# Reshaping a Minibinder for a Phaeosphaeriaceae BTB Protein, One Variant at a Time

The target is a BTB domain-containing protein from Phaeosphaeriaceae.

Target sequence: MSPESRRPSAAAKGGSLVVVQVGSEHVEYAVHKALLMEQSEYFERALGGPWKEAEEGMVRLDDVDCGIFEIFVDWLYTNTLPEDQSAWDDSGHERGSAKGTERTMIKVCALAHRLLATNFGRAVTYEVVRCFINENGEAPPYYDTIIFAFEILPPTSPILQLLVDLHCLRYCSEHDSQDKSEFQLRSRLPHEFLVRTMLRYSKLIKGSPIRVLEACDYHEHGSAQEREECQG

Starting minibinder: GEEERVSVRIEKFYEDEERGEYIVEVEIWITRIKDGVLSRDVKRLRMRISREDYEELRRRFGELNNEEKLEIVRRLIREGRVVEVL

The two are predicted to dock like this:
Amino acid sequence: MSPESRRPSAAAKGGSLVVVQVGSEHVEYAVHKALLMEQSEYFERALGGPWKEAEEGMVRLDDVDCGIFEIFVDWLYTNTLPEDQSAWDDSGHERGSAKGTERTMIKVCALAHRLLATNFGRAVTYEVVRCFINENGEAPPYYDTIIFAFEILPPTSPILQLLVDLHCLRYCSEHDSQDKSEFQLRSRLPHEFLVRTMLRYSKLIKGSPIRVLEACDYHEHGSAQEREECQG
Amino acid sequence: GEEERVSVRIEKFYEDEERGEYIVEVEIWITRIKDGVLSRDVKRLRMRISREDYEELRRRFGELNNEEKLEIVRRLIREGRVVEVL
Repeated sequence: MSPESRRPSAAAKGGSLVVVQVGSEHVEYAVHKALLMEQSEYFERALGGPWKEAEEGMVRLDDVDCGIFEIFVDWLYTNTLPEDQSAWDDSGHERGSAKGTERTMIKVCALAHRLLATNFGRAVTYEVVRCFINENGEAPPYYDTIIFAFEILPPTSPILQLLVDLHCLRYCSEHDSQDKSEFQLRSRLPHEFLVRTMLRYSKLIKGSPIRVLEACDYHEHGSAQEREECQG
Repeated sequence: GEEERVSVRIEKFYEDEERGEYIVEVEIWITRIKDGVLSRDVKRLRMRISREDYEELRRRFGELNNEEKLEIVRRLIREGRVVEVL
């Protein structure tokens, strides 16, 4: 892939814009067609064929939150993810909430899968893995996050296994026995999460304790060479 | 031997408009290993923070490591900023 094809200035040449209508309020975003098609197989197929969307110059994502789509658009034009906490807030949670932040991170991962946006997905996954491993200290993931992630992410997502592994390494009874809301969520934990947790604990009991997770085990690398380069 | 590790998770931070204050709520995890036996305690604190601290937390999403968060919490405790033990 040429570096020039990933620059916003390259997309501006020729100037074709498409409208992406997002969310239940039908907010419209005018985005350069070339950027969408280059970075997302979903948009490549929707806009590159003889479909209604290509003829209209419009694609509808009514079930995607505007804030989540904005993170994708910002990335298309800047190749970076937002640094300000407000971009990671979730509309259903208080501003600055860790639960809200975790939920937004999961939603962005889900959007990347939905749009088949491989480069965006790798960037988001890298940041999400970093946040869960490095930022949470000794705390396990919130149960709300686990429940949500297992609902909306594909079963093969490395994020699901990361949540299982973090829970196994960091959980202690004080986590949910002293937190009424977490305690009430025990019964809602997904069956698949519990099965994976059981299997992981079995390995930990029989092997050396795993005290530190390797972030690269949860990245989306395309080859062993790419993994080795990521580890540095 | 004995080992103690302390870590912090920032649960949330916000402006309390009713009081005109900025608040952070944290979980402090204390892990002790004594004679091979691991135990953990968690403490939850609500603390007043300055506008400058609030803006720093907002700006540095995902950039604060455990040592940086712990230093912030230790400073806030030293300055008498704890409003409530949750």

The structures and binding effects described here are all computed, not measured, and would need experiments to confirm them.

## Arg5Ser + Glu11Lys + Thr31Glu

The starting design is the first baseline. Its Arg5, on strand 1, forms a salt bridge with the target's Glu138. Glu11, on the same strand, pairs backbone to backbone with the target's Ala98, and Thr31, on strand 2, only grazes Glu138. This variant changes all three.

The trio was evaluated for its effect on binding to the target, and the predicted call is unfavorable, so the baseline stays. The model gives no reliable placement for the new side chains. One plausible reason is charge: Ser5 cannot form a salt bridge with Glu138, and Glu31 brings a second negative charge near it. The three effects cannot be separated.

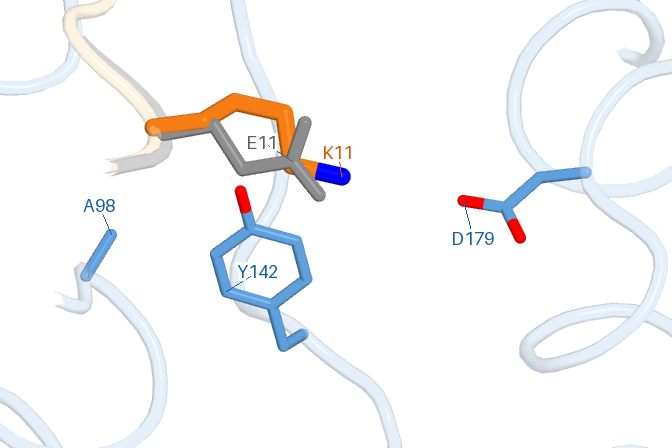
Glu11Lys laid onto the earlier design's pose, with the old side chain in gray, the new one in orange, and the target's Ala98, Tyr142 and Asp179 in blue. Each close-up shows one of several predicted models, with close polar atoms joined by dashes; the text goes by what most predictions agree on, which may be fewer bonds.

## Asp41Ser

Asp41 sits on strand 3 of the binder, where it makes slight contact with the target's Glu174. Serine is smaller and uncharged.

Introducing Asp41Ser into the binder is predicted to raise its affinity for the target by a large margin, and this variant becomes the new baseline. Ser41 still makes only light contact, now with Cys172 and Glu174. The likely gain is relief from two negative charges sitting close together. The whole pose also shifts, however, with Arg9 picking up a salt bridge to Glu102 while Lys12 loses one to Glu94, so the benefit may not be purely local.

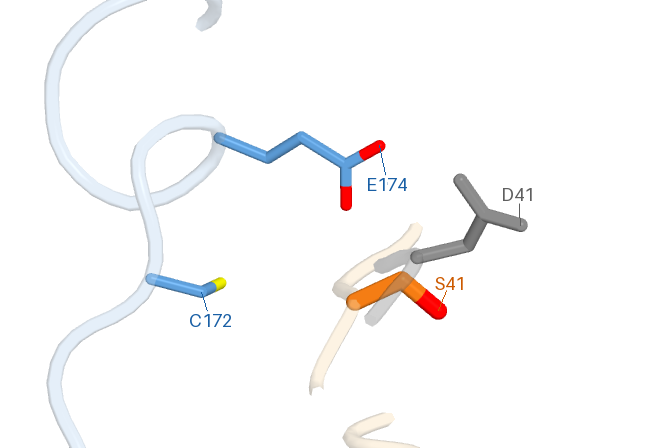
Asp41Ser, shown with the target's Cys172 and Glu174.

## Glu11Asp + Val42Pro + Glu63Phe

Glu11 still pairs through its backbone with the target's Ala98. Val42, on strand 3, packs against Glu174 and bonds to it through its backbone. Glu63, in a loop, lies against Asp84, another negative charge.

For this triple substitution and the target, the predicted effect is favorable, and the variant becomes the baseline. Asp11 keeps the backbone pairing and adds a hydrogen bond to Tyr142. Pro42 keeps its packing but loses the backbone bond. Phe63 now rests on Glu83 and Trp88. Replacing a repelled charge with an aromatic ring beside Trp88 probably helps, though the pose shifts again and no single substitution can claim the credit.

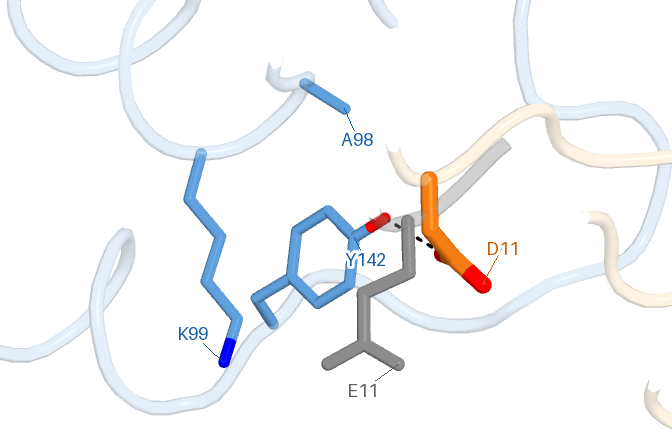
Glu11Asp, shown with the target's Ala98, Lys99 and Tyr142.

## Val8Pro + Asp11Ser + Arg60His

Val8, on strand 1, lightly touches the target's Asn136 and Gly137. Asp11 holds Ala98 through its backbone and Tyr142 through its side chain. Arg60, on helix 1, brushes Gln85.

This combination was evaluated for its effect on binding to the target, and the predicted call is unfavorable; the baseline is unchanged. Pro8 and His60 still make only slight contact. Ser11 keeps the backbone pairing but loses Tyr142, and its shorter, uncharged side chain may be part of the cost. Proline in a strand could contribute too, so the blame stays shared.

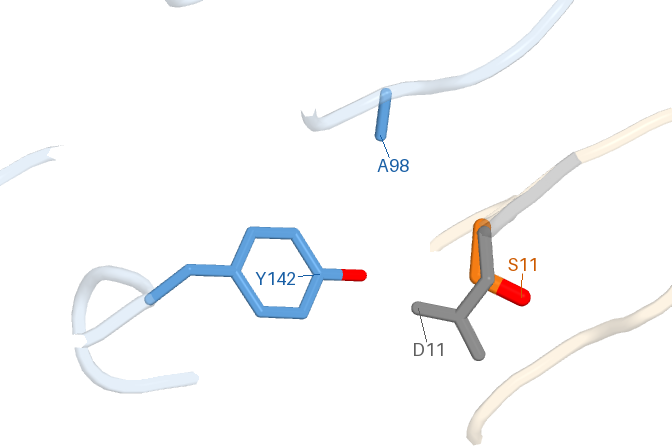
Asp11Ser, shown with the target's Ala98 and Tyr142.

## Lys12Asp

Lys12 is on strand 1, packed against the target's Ser97. Aspartate is shorter and reverses the charge.

Introducing Lys12Asp into the binder is predicted to lower its affinity for the target strongly, and the baseline stays. The new side chain does find a partner, forming a salt bridge with the target's Arg95. Elsewhere, the binder's Arg58 loses its salt bridge with Asp89, which may offset that gain. The contacts alone do not account for so large a drop.

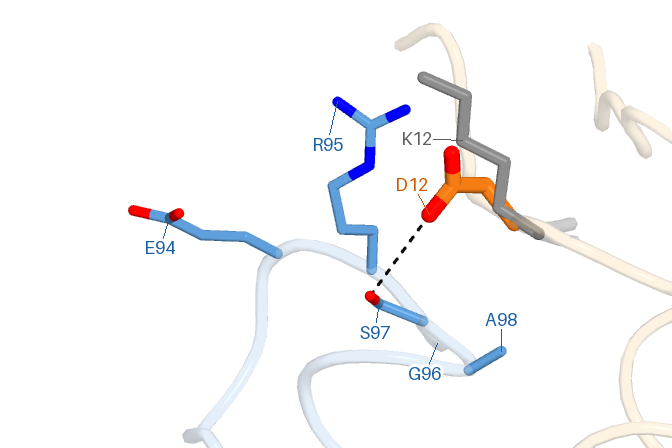
Lys12Asp, shown with the target's Glu94, Arg95, Gly96, Ser97 and Ala98.

## Thr31Leu + Arg59Ile + Asn65Asp

In the current baseline, Thr31 hydrogen-bonds to the target's Glu138. Arg59, on helix 1, pairs backbone to backbone with Gln85, and Asn65, in a loop, skims Glu135.

For these three substitutions and the target, the predicted effect is unfavorable, and the baseline is retained. Leu31 packs on Glu138 but cannot hydrogen-bond to it through its side chain, a poor match in polarity that may explain some of the loss. Ile59 keeps its backbone pairing, and Asp65 touches Asn134 and Glu135 only lightly. Arg58 again loses its salt bridge with Asp89.

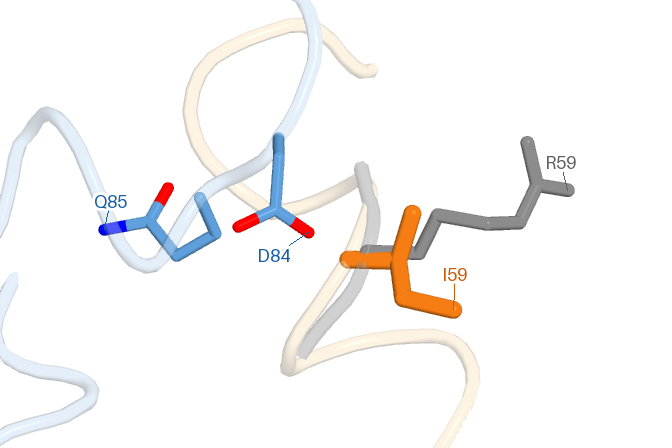
Arg59Ile, shown with the target's Asp84 and Gln85.

## Lys12Val + Arg60Thr

This variant returns to Lys12, which packs on the target's Ser97, and to Arg60, which brushes Gln85. Both positive charges are replaced by smaller, uncharged side chains.

The pair was evaluated for its effect on binding to the target, and the predicted call is strongly unfavorable. The baseline does not change. Val12 packs on Glu94, while Thr60 still only brushes Gln85. Nearby, Asp11 and Phe13 lose their backbone pairings with Ala98 and Gly96, and that weaker grip along strand 1 is a plausible reason. The contacts cannot show which substitution causes it.

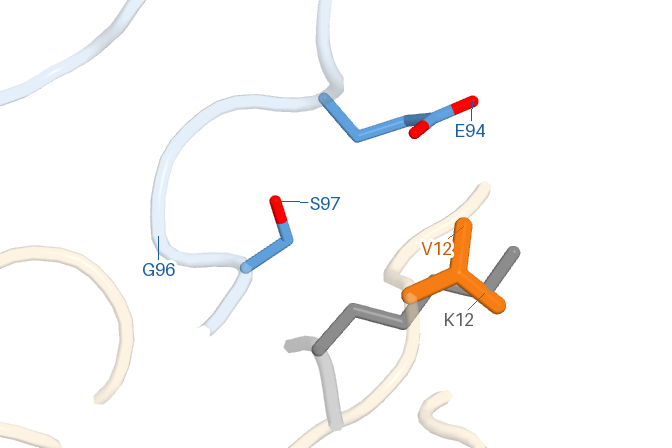
Lys12Val, shown with the target's Glu94, Gly96 and Ser97.

## Leu64Ala

Leu64 lies in the loop before helix 2, with only a light touch on the target's Glu135. Alanine keeps the nonpolar character but removes most of the side chain.

Introducing Leu64Ala into the binder is predicted to lower its affinity for the target by a wide margin, so the baseline holds. Ala64 touches Glu135 just as lightly, and the direct contact therefore explains little. Leucine's bulk may instead help support the loop within the binder itself. Arg58's salt bridge with Asp89 is missing here as well.

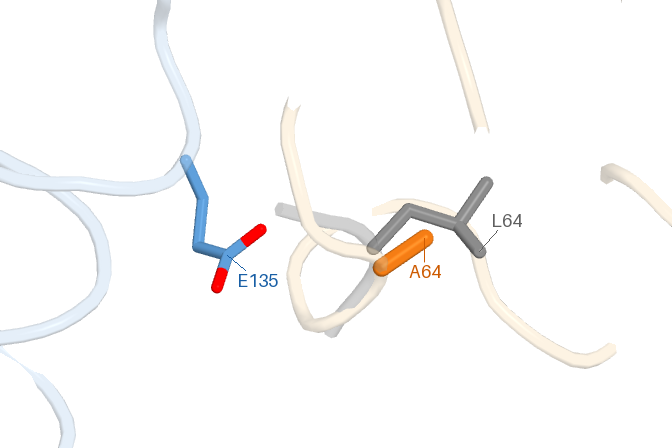
Leu64Ala, shown with the target's Glu135.

## Phe61Tyr

Phe61 is in the same loop, packed on the target's Gln85 and Ala98. Tyrosine keeps the aromatic ring and adds a hydroxyl group.

For Phe61Tyr and the target, the predicted effect is strongly unfavorable, and the baseline is kept. Tyr61 packs on the same two residues, so the ring itself is not lost. The added polarity may suit this spot poorly. Lys12 also loses its packing on Ser97, and Arg58 its salt bridge with Asp89.

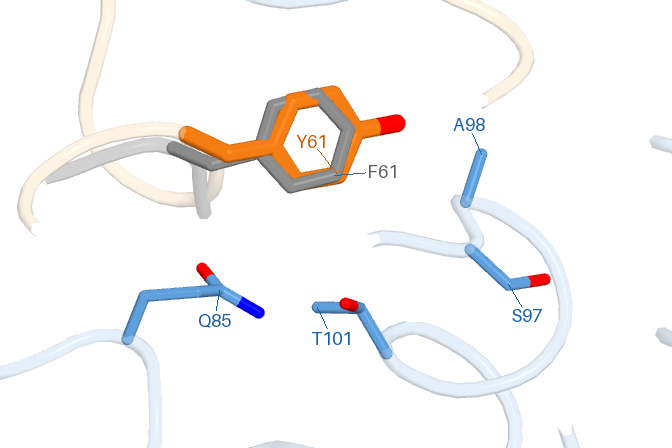
Phe61Tyr, shown with the target's Gln85, Ser97, Ala98 and Thr101.

## Leu57Phe + Phe63His + Asn66Pro

Leu57, on helix 1, barely reaches the target's Gln85. Phe63 packs on Glu83 and Trp88. Asn66, on helix 2, packs on Gly137, and its side chain hydrogen-bonds to the backbone of Glu135.

The trio was evaluated for its effect on binding to the target, and the predicted call is strongly unfavorable, leaving the baseline as it was. Phe57 has no lasting contact, His63 turns to Arg130, and Pro66 only skims Asn134. Arg40 also loses its salt bridge with Glu138, which may be a substantial part of the cost. The separate contributions remain unknown.

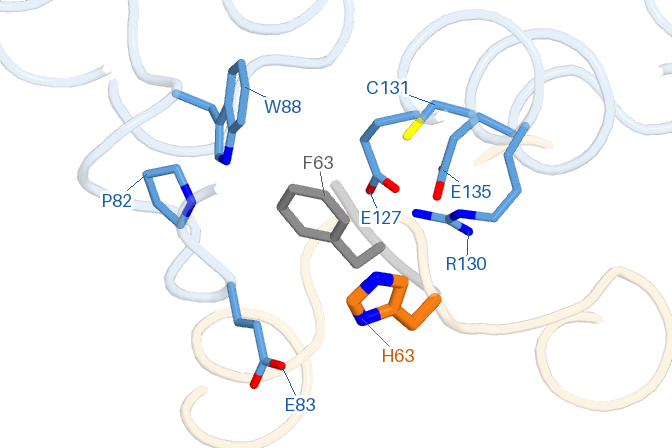
Phe63His, shown with the target's Pro82, Glu83, Trp88, Glu127, Arg130, Cys131 and Glu135.

## Glu56Leu + Asn66Gln

Glu56, on helix 1, has no steady contact with the target. Asn66 packs on Gly137 and hydrogen-bonds to the backbone of Glu135, as before.

Introducing this pair into the binder is predicted to raise its affinity for the target, and the variant becomes the new baseline. The contacts do not explain why. Leu56 still does not touch the target, and Gln66 gives up the hydrogen bond for light contact with Asn134, Glu135, Asn136 and Gly137. The improvement belongs to the pair, not to either substitution alone.

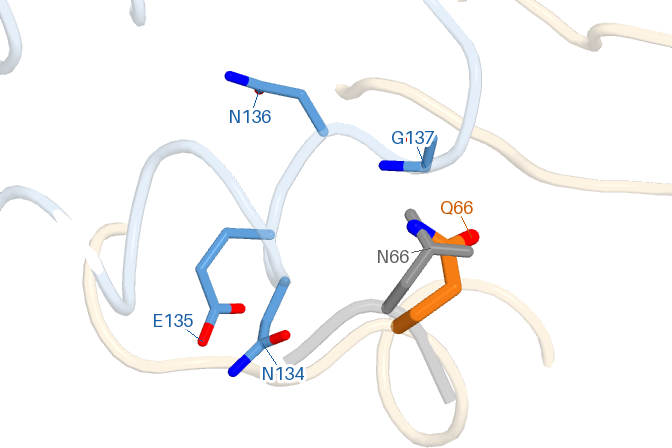
Asn66Gln, shown with the target's Asn134, Glu135, Asn136 and Gly137.

## Lys12Asp + Val37Glu + Gly62Ile

Lys12 packs on the target's Ser97, Val37 on strand 3 has no steady contact, and Gly62, in the loop, bonds through its backbone to Gln85.

For this combination and the target, there is no clear predicted effect, and the baseline stays. Asp12 forms its salt bridge with Arg95 again. Ile62 keeps the backbone bond and packs on Trp88, Thr101, Met105 and Cys131. Glu37 remains out of contact. Ile62's added nonpolar surface may be offset by losses next door, since Phe61 leaves Ser97 and Phe63 leaves Trp88.

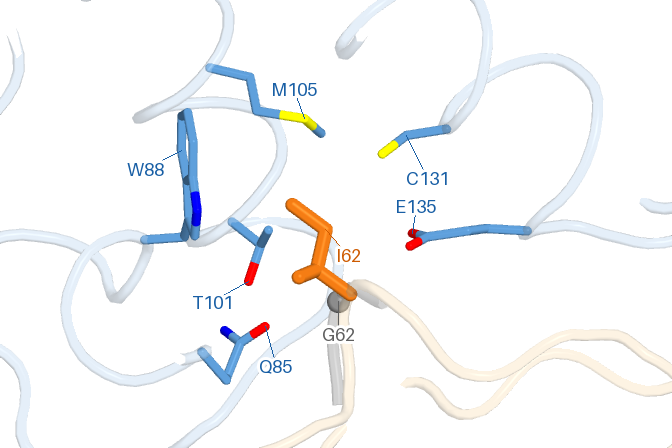
Gly62Ile, shown with the target's Gln85, Trp88, Thr101, Met105, Cys131 and Glu135.

## Phe13Val + Val37Glu

Phe13, on strand 1, packs on the target's Gly96 and pairs with it backbone to backbone. Val37 is out of the target's reach.

The pair was evaluated for its effect on binding to the target, and the predicted call is strongly unfavorable, so the baseline is unchanged. Val13 makes only faint contact with Glu94 and Arg95, and its backbone pairing is gone. Valine is smaller than phenylalanine and lacks its ring, which probably leaves less to hold this stretch in place. Glu37 still touches nothing on the target, though it could contribute indirectly.

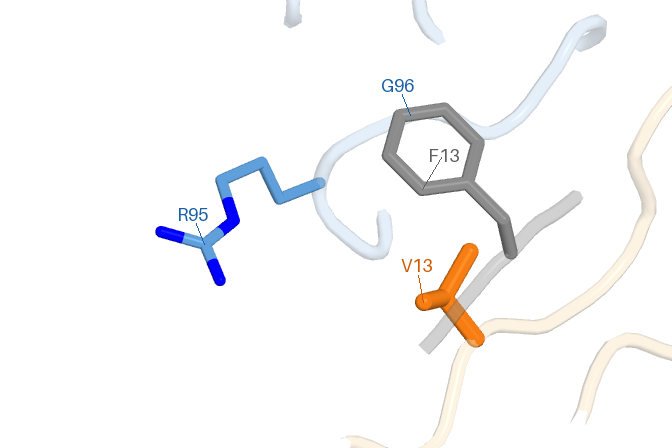
Phe13Val, shown with the target's Arg95 and Gly96.

## Phe61Arg

Phe61 now packs on the target's Gln85, Ser97 and Ala98. Arginine replaces the ring with a long, positively charged side chain.

Introducing Phe61Arg into the binder is predicted to lower its affinity for the target, and the baseline is kept. Arg61 gathers several polar contacts: hydrogen bonds to Thr101 and to the backbone of Gly96 and Ser97, and a salt bridge with Glu135. These apparently do not repay the loss of the nonpolar aromatic ring.

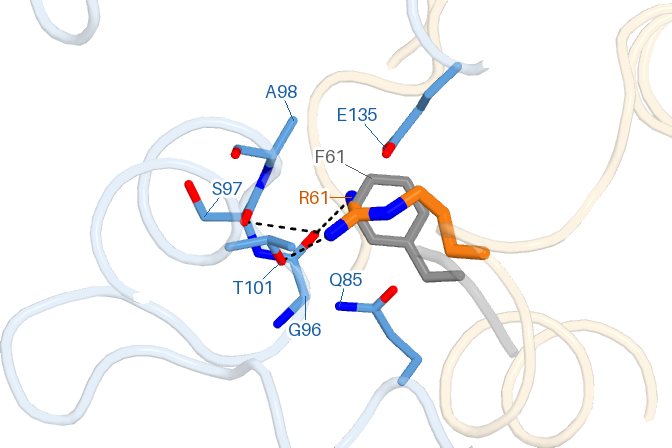
Phe61Arg, shown with the target's Gln85, Gly96, Ser97, Ala98, Thr101 and Glu135.

## Arg5Asn + Val8Ile + Glu27Asp

Arg5 holds the target's Glu138 in a salt bridge. Val8 lightly touches Glu135, Asn136 and Gly137, and Glu27, on strand 2, brushes Ala139 and Tyr142.

For this triple substitution and the target, the predicted effect is strongly unfavorable, and the baseline remains. Asn5 merely grazes Glu138, Ile8 touches the same residues as valine did, and Asp27 reaches only Tyr142. The lost positive charge opposite Glu138 is a likely contributor. Arg58 also loses Asp89, and the three substitutions cannot be told apart.

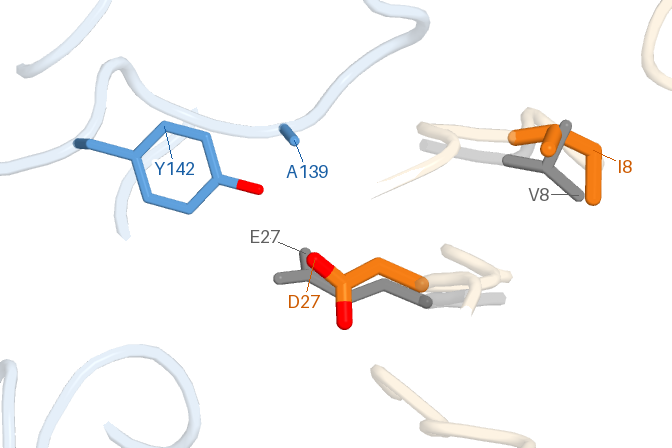
Val8Ile and Glu27Asp, shown with the target's Ala139 and Tyr142.

## Gly62Ile

Here the glycine substitution is made alone. Gly62 offers the target only its backbone bond to Gln85.

Gly62Ile was evaluated for its effect on binding to the target, and the predicted call is neutral; the baseline is not replaced. Ile62 keeps that bond and packs on Trp88, Thr101 and Met105. In exchange, Lys12 and Phe61 lose their packing on Ser97, and Phe63 its packing on Trp88. The new nonpolar contact seems to displace existing ones instead of adding to them.

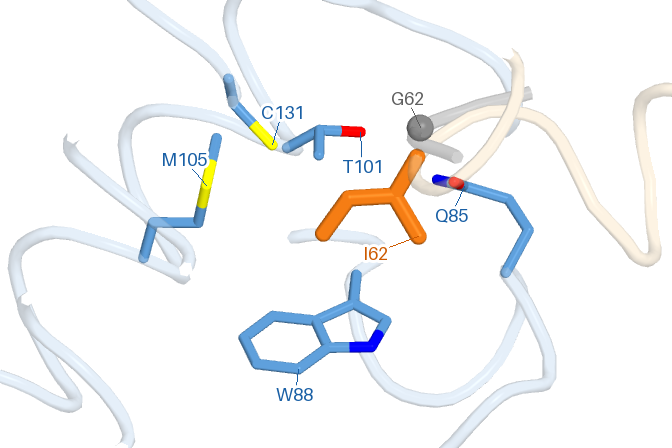
Gly62Ile on its own, shown with the target's Gln85, Trp88, Thr101, Met105 and Cys131.

## Phe13Val

This variant isolates the strand 1 substitution, replacing the Phe13 that packs on and pairs with the target's Gly96.

Introducing Phe13Val alone into the binder is predicted to lower its affinity for the target, and the baseline stays. Val13 still packs on Gly96 but loses the backbone pairing, and the pose shifts, with Ile10 taking over from Asp11 in pairing with Ala98. Valine's smaller size again looks like the likely cause.

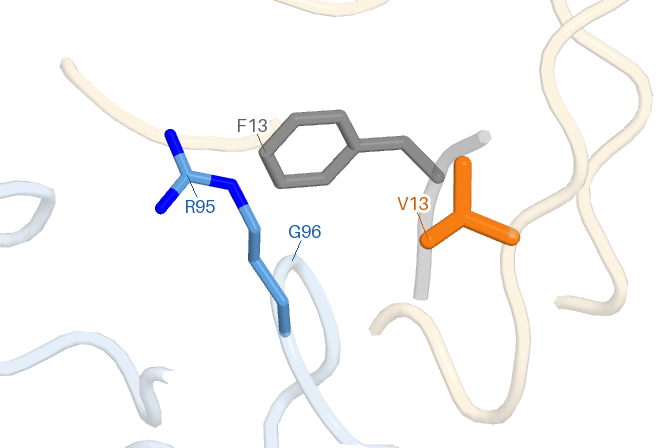
Phe13Val on its own, shown with the target's Arg95 and Gly96.

## Glu18Lys + Gly62Ile

Glu18 sits in a loop without steady contact with the target. Gly62 again contributes its backbone bond to Gln85.

For this pair and the target, there is no clear predicted effect, so the baseline carries through. Lys18 also makes no steady contact. Ile62 packs on Trp88, Thr101 and Met105 as before, while Phe63 moves from Trp88 to Pro82. The same trade of contacts around the loop may explain the flat result.

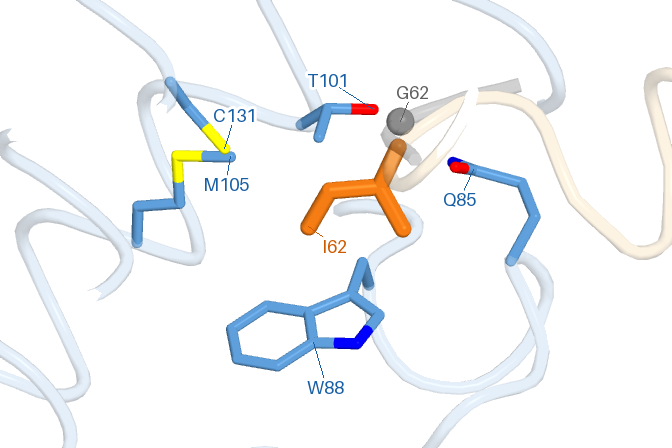
Gly62Ile in the variant with Glu18Lys, shown with the target's Gln85, Trp88, Thr101, Met105 and Cys131.

## The best design

The best design is the last baseline, which carries Glu11Asp, Asp41Ser, Val42Pro, Glu56Leu, Glu63Phe and Asn66Gln. It is predicted to bind far better than the starting design.

Final sequence: GEEERVSVRIDKFYEDEERGEYIVEVEIWITRIKDGVLSRSPKRLRMRISREDYELLRRRFGFLNQEEKLEIVRRLIREGRVVEVL

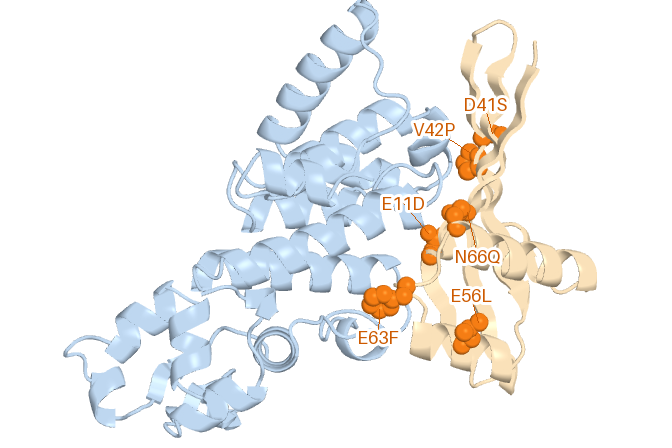
The whole final complex, with the target in pale blue, the binder in pale orange, and the side chains that differ from the start as orange spheres.

## What this target wants from a binder

The predictions favor positive charge opposite the target's Glu138. Arg5 and Arg40 both supply it, and the variants that replace Arg5 do worse, though always alongside other substitutions. Thr31 adds a hydrogen bond to the same glutamate. Arg58 pairs with Asp89, and several poorer variants lose that salt bridge.

Aromatic side chains matter at two tested positions. Phe13 suits the stretch around Gly96 better than valine does, and Phe61 suits its spot better than either tyrosine or arginine. Phe63, beside Trp88, also appears in the best design, but it was only tested in combinations. Leu64 should keep its bulk even though it hardly touches the target.

Asp11 combines backbone pairing to Ala98 with a hydrogen bond to Tyr142, and it looks like a sensible choice, with support only from grouped substitutions. Lys12 is best left alone: aspartate is costly by itself, and although a combination with Gly62Ile comes out neutral, nothing tried there improves on lysine. Gly62 tolerates isoleucine without gaining from it.

The clearest thing to avoid is negative charge near the target's Glu174, where a small, neutral serine at position 41 is strongly favored. More broadly, new contacts are a weak guide on their own, since several variants gain them and are still predicted to bind no better, or worse.